# Mutations in a minibinder against a DUF6916 family protein

The binder covers a patch of beta strands, along with the loops at its edges, on a DUF6916 family protein from unclassified Nocardioides. The strands present a phenylalanine and two valines, bordered by polar and charged groups. All structures and changes in binding described here come from computational prediction, not from laboratory measurement.

Target sequence: MTDLSRRTVLGASAAGAAVLAAGPVAEASAAPAAKDLYTRRRFTRLRGRTFLLTSPAGSWRVKLTNVNDLTHAARGEQHSFALTFRRATPGPPQGTYTLRRPGFSPTVLFVVPSDRRRRTYEVVVN

Starting design, a 66-residue minibinder: SEKEFEKEFKKLKKKMKKILKSVDIKGLTKSQRKKAYQKRFSKFLKDITDFRLKRLLTEEFNRFIQ

Co-folded model of the target and the binder:
Amino acid sequence: MTDLSRRTVLGASAAGAAVLAAGPVAEASAAPAAKDLYTRRRFTRLRGRTFLLTSPAGSWRVKLTNVNDLTHAARGEQHSFALTFRRATPGPPQGTYTLRRPGFSPTVLFVVPSDRRRRTYEVVVN
Amino acid sequence: SEKEFEKEFKKLKKKMKKILKSVDIKGLTKSQRKKAYQKRFSKFLKDITDFRLKRLLTEEFNRFIQ
Repeated sequence: MTDLSRRTVLGASAAGAAVLAAGPVAEASAAPAAKDLYTRRRFTRLRGRTFLLTSPAGSWRVKLTNVNDLTHAARGEQHSFALTFRRATPGPPQGTYTLRRPGFSPTVLFVVPSDRRRRTYEVVVN
Repeated sequence: SEKEFEKEFKKLKKKMKKILKSVDIKGLTKSQRKKAYQKRFSKFLKDITDFRLKRLLTEEFNRFIQ
């Protein structure tokens, strides 16, 4: 359940669960909570913060350094943007990871190195 | 040159779409289908060393699986 690059998040189901999980499983459509996880503003507010990228193979600390426009999207588009993450040391190979931070609902992202040393990573949301 | 880059990108985009259309998705749920596409796309992307191409192809991939 890791290849949903937009707005579909296992953590989103869990994130809404305190209130929504007791109710009907409207979260089977999960769209409202999942959509809220992939907004530009949510990440822009956390620029400069450190997160963990997690998988069964391990966890890697990354710093969110930038939220950028996509090539063919309107400037500042709320649902189409790129994230840049940075590490001091080489990180994991490309793949799907869960982005975690205290107070931040776990968010599934497809993450790709953007340099040979694997210290800078990009995520495309659209 | 920028023209050669754009030509290579269009070629890779076509190849990517052909590869993804060949993925067997019959009987898969929406979630399983996206997972299958992602797995195949990751394999395709591993052979590409130009990071600008990787980014643009990832943008196209996300559009394909929406």

In the starting complex, the binder's second helix lies against target Gln94, Thr96, Phe110 and Val112. Its third helix covers target Glu122, Val124 and Asn126 and reaches Asp69, Leu70 and the stretch from Pro113 to Arg116. Each trial makes one mutation in the running best, initially the starting design, and is compared with it.

Trial 1. Binder Glu59, which rests against target Leu70 and Val124 from the third helix, is mutated to Met. The change seems to hurt predicted binding and is discarded. The variant cannot be placed reliably on the target, so its contacts are unknown. Methionine could supply similar nonpolar packing, which suggests that the carboxylate contributes something of its own.

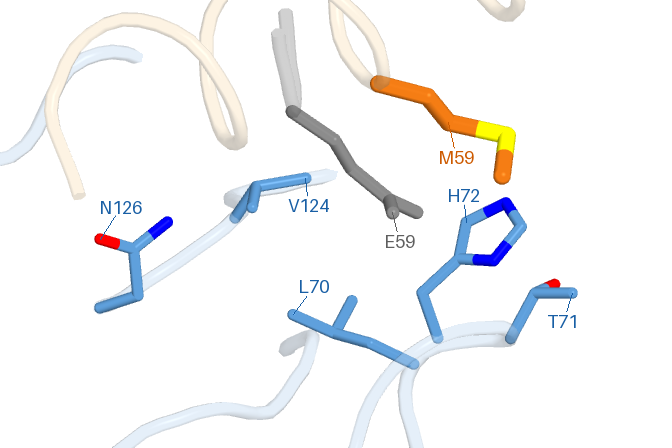
Binder Glu59 to Met, with the old side chain in gray, the new one in orange, and target Leu70, Thr71, His72, Val124 and Asn126 in blue. Each close-up shows one of several predicted models, with close polar atoms joined by dashes; a bond that most other predictions lack is treated as absent in the text.

Trial 2. Binder Lys30, a second-helix residue with no consistent target contact, is mutated to Val. Introducing valine leaves predicted affinity about unchanged, and the starting design remains the running best. The binder shifts on the target, but valine also finds no lasting partner, probably because the position lies outside the interface.

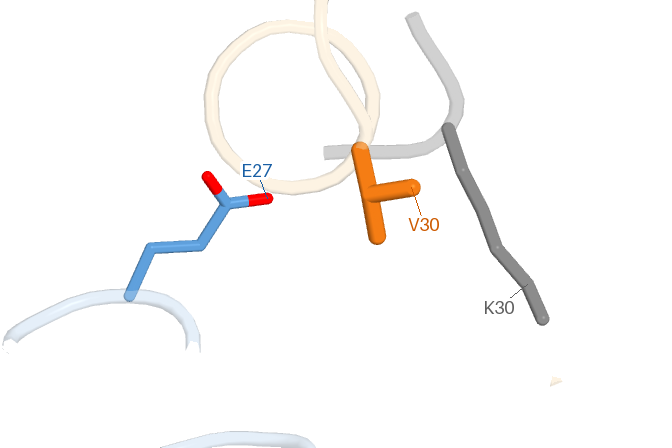
Binder Lys30 to Val, shown with target Glu27.

Trial 3. Binder Arg55, in the third helix, is mutated to Met. The arginine forms a salt bridge with target Glu122 and a hydrogen bond to the backbone of target Asp69. The prediction is for a worse binder, so arginine stays. No dependable bound arrangement emerges for the variant. Methionine has neither a positive charge nor a side-chain hydrogen bond donor, so the likely cost is both polar links.

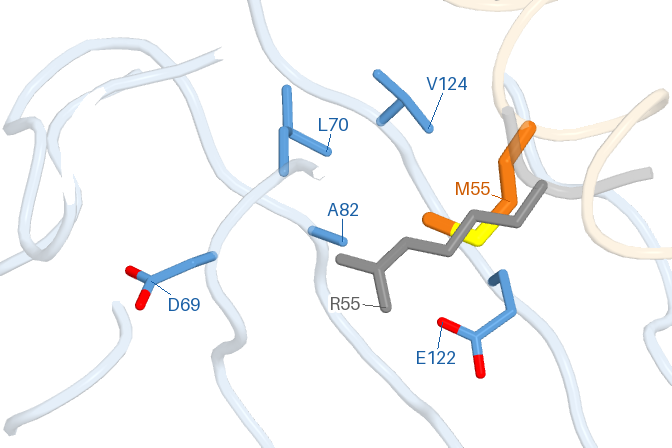
Binder Arg55 to Met, shown with target Asp69, Leu70, Glu122 and Val124.

Trial 4. Binder Lys46, which only grazes target Gln94 from the second helix, is mutated to Asp. The variant is predicted to bind far better and becomes the running best. Aspartate forms a hydrogen bond with Gln94, and the binder settles into a different position. A short acceptor may suit the glutamine amide better than a long, flexible cation, although the reversed charge and the repositioning could also contribute.

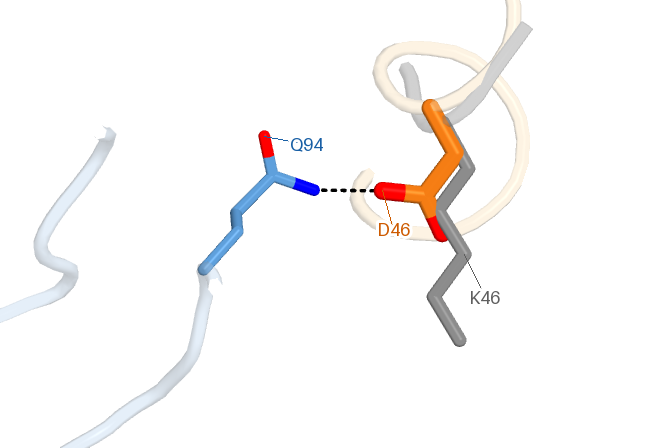
Binder Lys46 to Asp, shown with target Gln94.

Trial 5. Binder Glu59, now touching target Leu70 and making a backbone hydrogen bond to target Asn126, is mutated to Phe. The change seems to hurt greatly in the prediction and is dropped. The ring lies against target Leu70 and Val124, and the binder moves. Binder Thr58 exchanges target Val124 for Val112, binder Leu45 leaves target Phe110, and binder Asn62 loses its hydrogen bond to the Val124 backbone. The bulky ring may unsettle the helix, a cost that new contacts, including one from binder Arg63 to target His72, apparently do not repay.

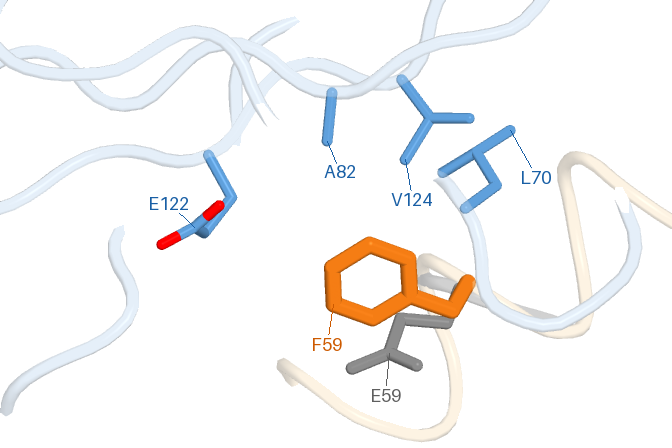
Binder Glu59 to Phe, with the earlier binder superimposed on the new pose, beside target Leu70, Ala82, Glu122 and Val124.

Trial 6. Binder Asn62, in the third helix, is mutated to Met. The asparagine forms hydrogen bonds with target Asn126 and the backbone of target Val124. Introducing methionine increases predicted affinity, and the mutation is carried forward. Met62 gives up those bonds and packs against Val124. Binder Glu59 gains hydrogen bonds to the side chain and backbone of target Thr71, while binder Gln66 loses its bond to the Asn126 backbone. The benefit may come from nonpolar cover for the valine, the new loop contacts, or both.

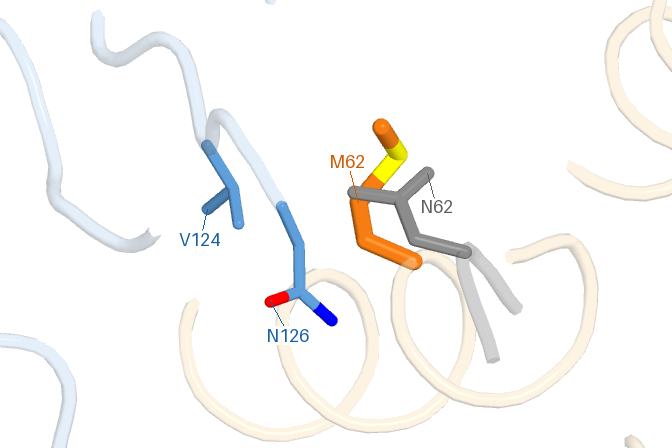
Binder Asn62 to Met, shown with target Val124 and Asn126.

Trial 7. Binder Ser42, in the second helix, is mutated to Ala. The serine touches target Phe110 and hydrogen bonds to target Gln94 through both backbone and side chain. The computed result is a better binder, which becomes the running best. Alanine keeps the backbone bond and fits against both Gln94 and Phe110. A methyl group probably suits the neighboring aromatic ring better than a hydroxyl, which is costly to remove from water.

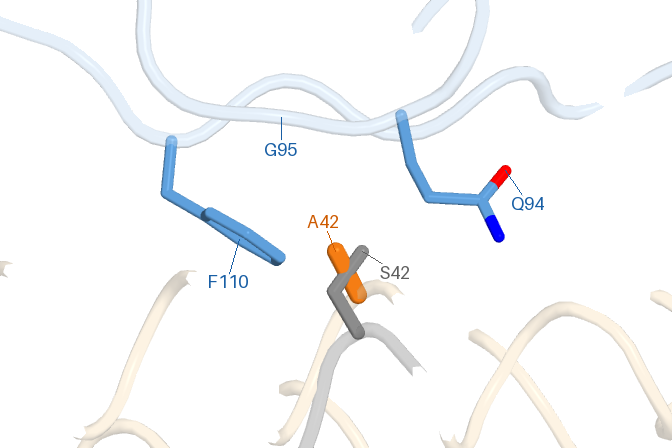
Binder Ser42 to Ala, shown with target Gln94, Gly95 and Phe110.

Trial 8. Binder Phe41, which lies against target Phe110 from the second helix, is mutated to Leu. The variant is expected to bind far worse, and phenylalanine is retained. Leucine still reaches Phe110, while target Gln94 loses contact with binder Leu45 and gains a hydrogen bond from binder Lys54. These modest differences do not readily explain so large a loss, but the broad contact between two aromatic rings may matter.

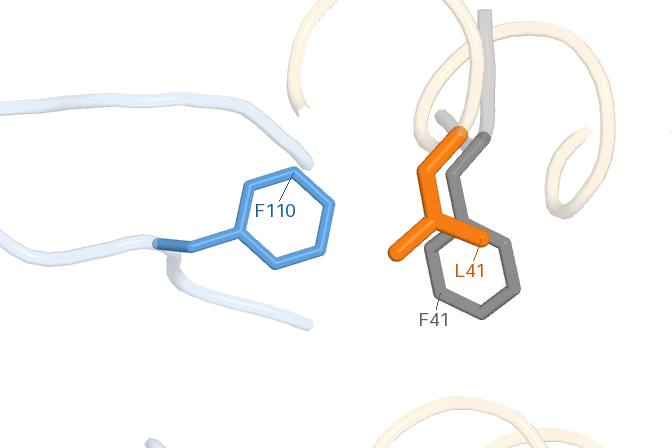
Binder Phe41 to Leu, shown with target Phe110.

Trial 9. Binder Ser31, in the second helix and without a regular partner on the target, is mutated to Phe. The change seems to do nothing to predicted binding and is not adopted. Even the large ring makes no persistent contact, suggesting that this part of the helix is poorly placed to extend the interface.

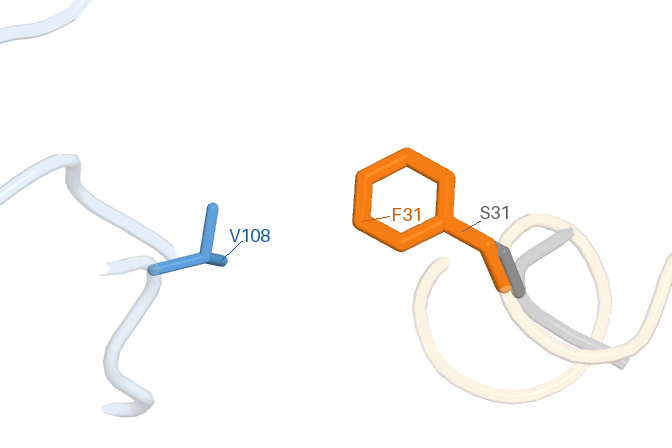
Binder Ser31 to Phe, shown with target Val108.

Trial 10. Binder Leu45, a second-helix residue resting on target Gln94 and Val112, is mutated to Glu. Introducing glutamate sharply decreases predicted affinity, so the running best stands. The variant's placement is too uncertain for contacts to be assigned. A likely cause is the penalty for burying a charge against the nonpolar valine.

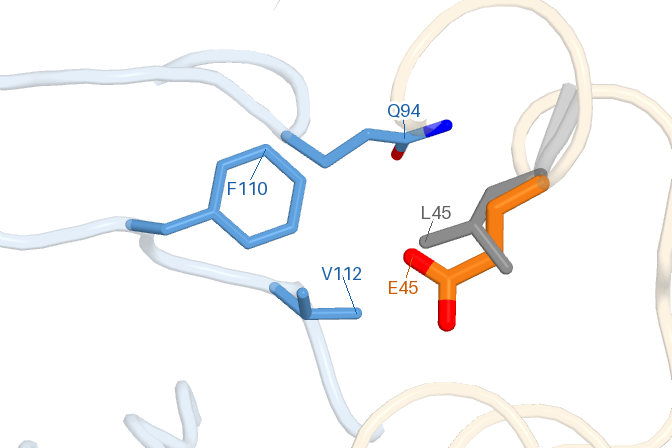
Binder Leu45 to Glu, with the variant superimposed on the earlier pose, beside target Gln94, Phe110 and Val112.

Trial 11. Binder Gln32, in the second helix and making no sustained target contact, is mutated to Glu. The change is predicted to be neutral and is not kept. Glutamate likewise stays clear of the target, so its charge presumably faces solvent.

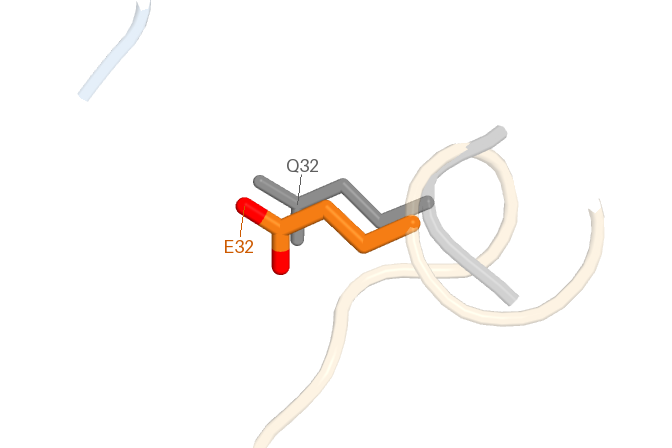
Binder Gln32 to Glu, with no target residue near enough to be drawn.

Trial 12. Binder Asp46, hydrogen bonded to target Gln94, is mutated to Ser. The variant is predicted to bind about equally, and aspartate stays. Serine makes only a glancing contact with Gln94, so the hydrogen bond appears dispensable in this design. The gain in trial 4 may therefore owe more to removing lysine's length or positive charge than to forming that bond.

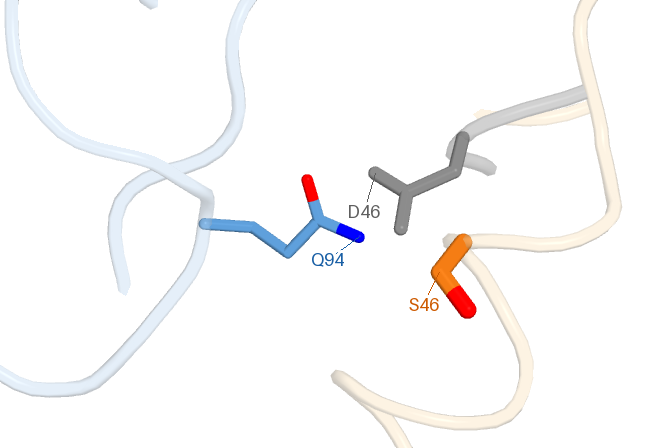
Binder Asp46 to Ser, shown with target Gln94.

Trial 13. Binder Gln66, the terminal loop residue that hydrogen bonds to target Asn126, is mutated to Lys. The change seems to have no effect on modelled binding and is set aside. Lysine leans on Asn126 without the hydrogen bond, which probably contributes little at a flexible chain end.

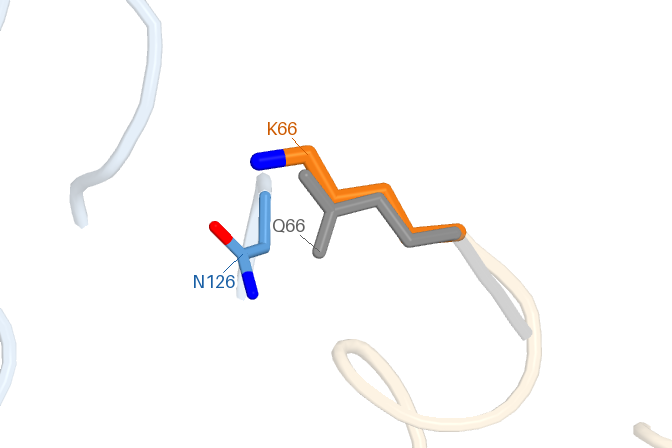
Binder Gln66 to Lys, shown with target Asn126.

Trial 14. Binder Gln38, in the second helix, is mutated to His. The glutamine hydrogen bonds to target Thr96 and touches target Phe110. Introducing histidine leaves computed affinity essentially unchanged, and glutamine is retained. Histidine reproduces both contacts, so its polar ring appears to be an adequate substitute for the amide.

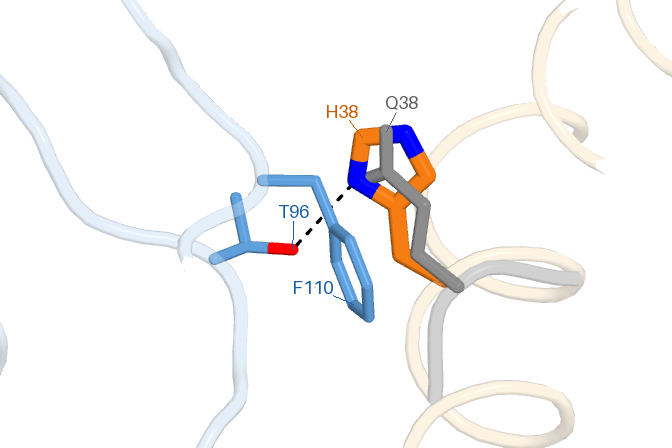
Binder Gln38 to His, shown with target Thr96 and Phe110.

Trial 15. Binder Arg63, which meets target His72 from the third helix, is mutated to Glu. The prediction marks this as a neutral change, leaving the running best in place. Glutamate gives up His72 and hydrogen bonds to target Asn126. Either the two contacts are of similar value or neither matters much.

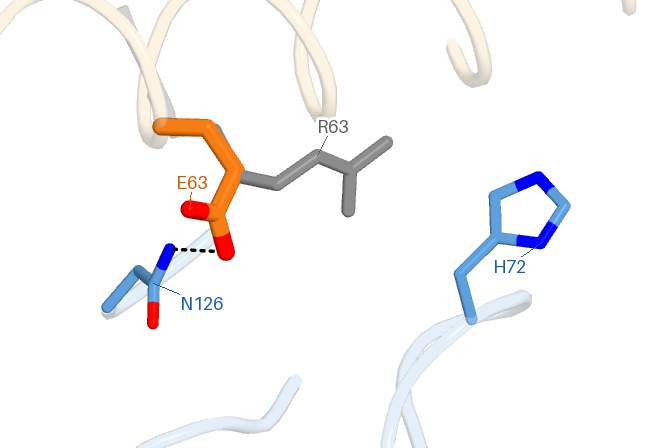
Binder Arg63 to Glu, shown with target His72 and Asn126.

Trial 16. Binder Glu59 is mutated to Tyr. The glutamate now sits against target Leu70, Thr71 and Val124 and hydrogen bonds to the side chain and backbone of Thr71. The variant is predicted to bind far worse and is rejected. Tyrosine touches target Leu70 and His72 but makes neither bond. Binder Leu56 also loses target Thr71, and binder Arg55 gains packing with target Glu122 but loses its bond to target Asp69. Together with the Met and Phe results, this suggests that nonpolar or aromatic bulk cannot replace a carboxylate beside this loop.

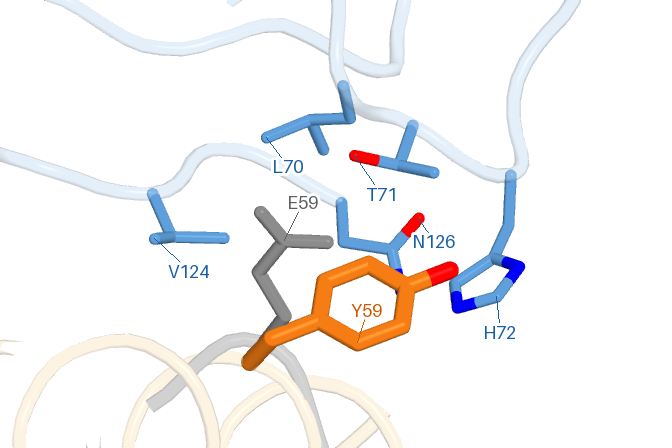
Binder Glu59 to Tyr, shown with target Leu70, Thr71, His72, Val124 and Asn126.

Trial 17. Binder Leu56, a third-helix residue touching target Thr71, is mutated to Ala. The change seems to make no difference to predicted binding and is not carried forward. Alanine has no stable target contact. Binder Arg55 loses its bond to the target Asp69 backbone, and binder Glu59 no longer packs against Thr71. The Arg55 salt bridge and the Glu59 hydrogen bonds survive, which suggests that they are the more important interactions here.

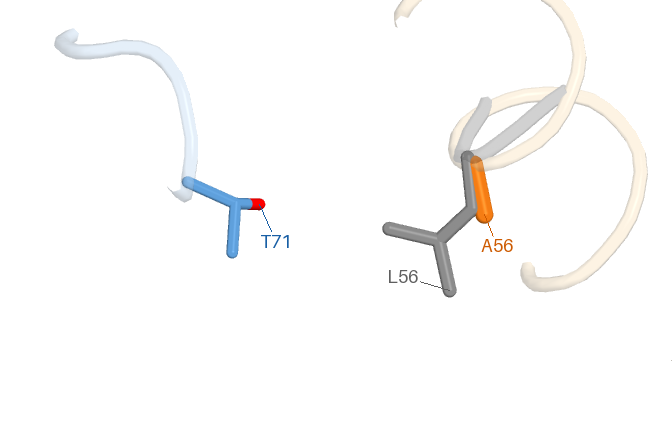
Binder Leu56 to Ala, shown with target Thr71.

The best design overall comes from trial 7 and combines Lys46 to Asp, Asn62 to Met and Ser42 to Ala. It is predicted to bind far better than the starting design, and its interface is modelled with confidence.

Final sequence: SEKEFEKEFKKLKKKMKKILKSVDIKGLTKSQRKKAYQKRFAKFLDDITDFRLKRLLTEEFMRFIQ

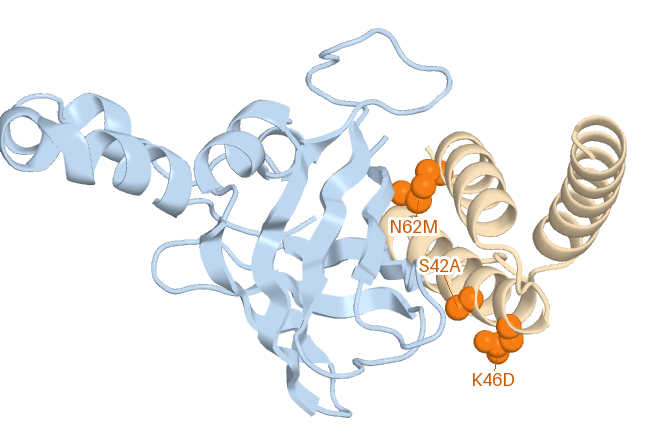
The final complex, with the target in pale blue, the binder in pale orange and the side chains that differ from the start as orange spheres.

The predictions favor a binder that covers target Phe110, Val112 and Val124 with nonpolar side chains. On the binder, this means an aromatic ring at position 41, a small nonpolar residue at 42, leucine at 45 and methionine at 62. They also favor two polar anchors, binder Arg55 facing target Glu122 and binder Glu59 facing target Thr71. Binder position 46 does well with a short side chain, either Asp or Ser, and position 38 accepts Gln or His. Binder Phe51 covers target Pro113 to Arg116, but its contribution is untested, while the mutations tried at binder positions 30, 31, 32, 56, 63 and 66 make little difference. The binder choices that the predictions disfavor are lysine at 46, a negative charge at 45, leucine in place of the ring at 41, and nonpolar or aromatic replacements for the charged anchors, namely Met at 55 and Met, Phe or Tyr at 59.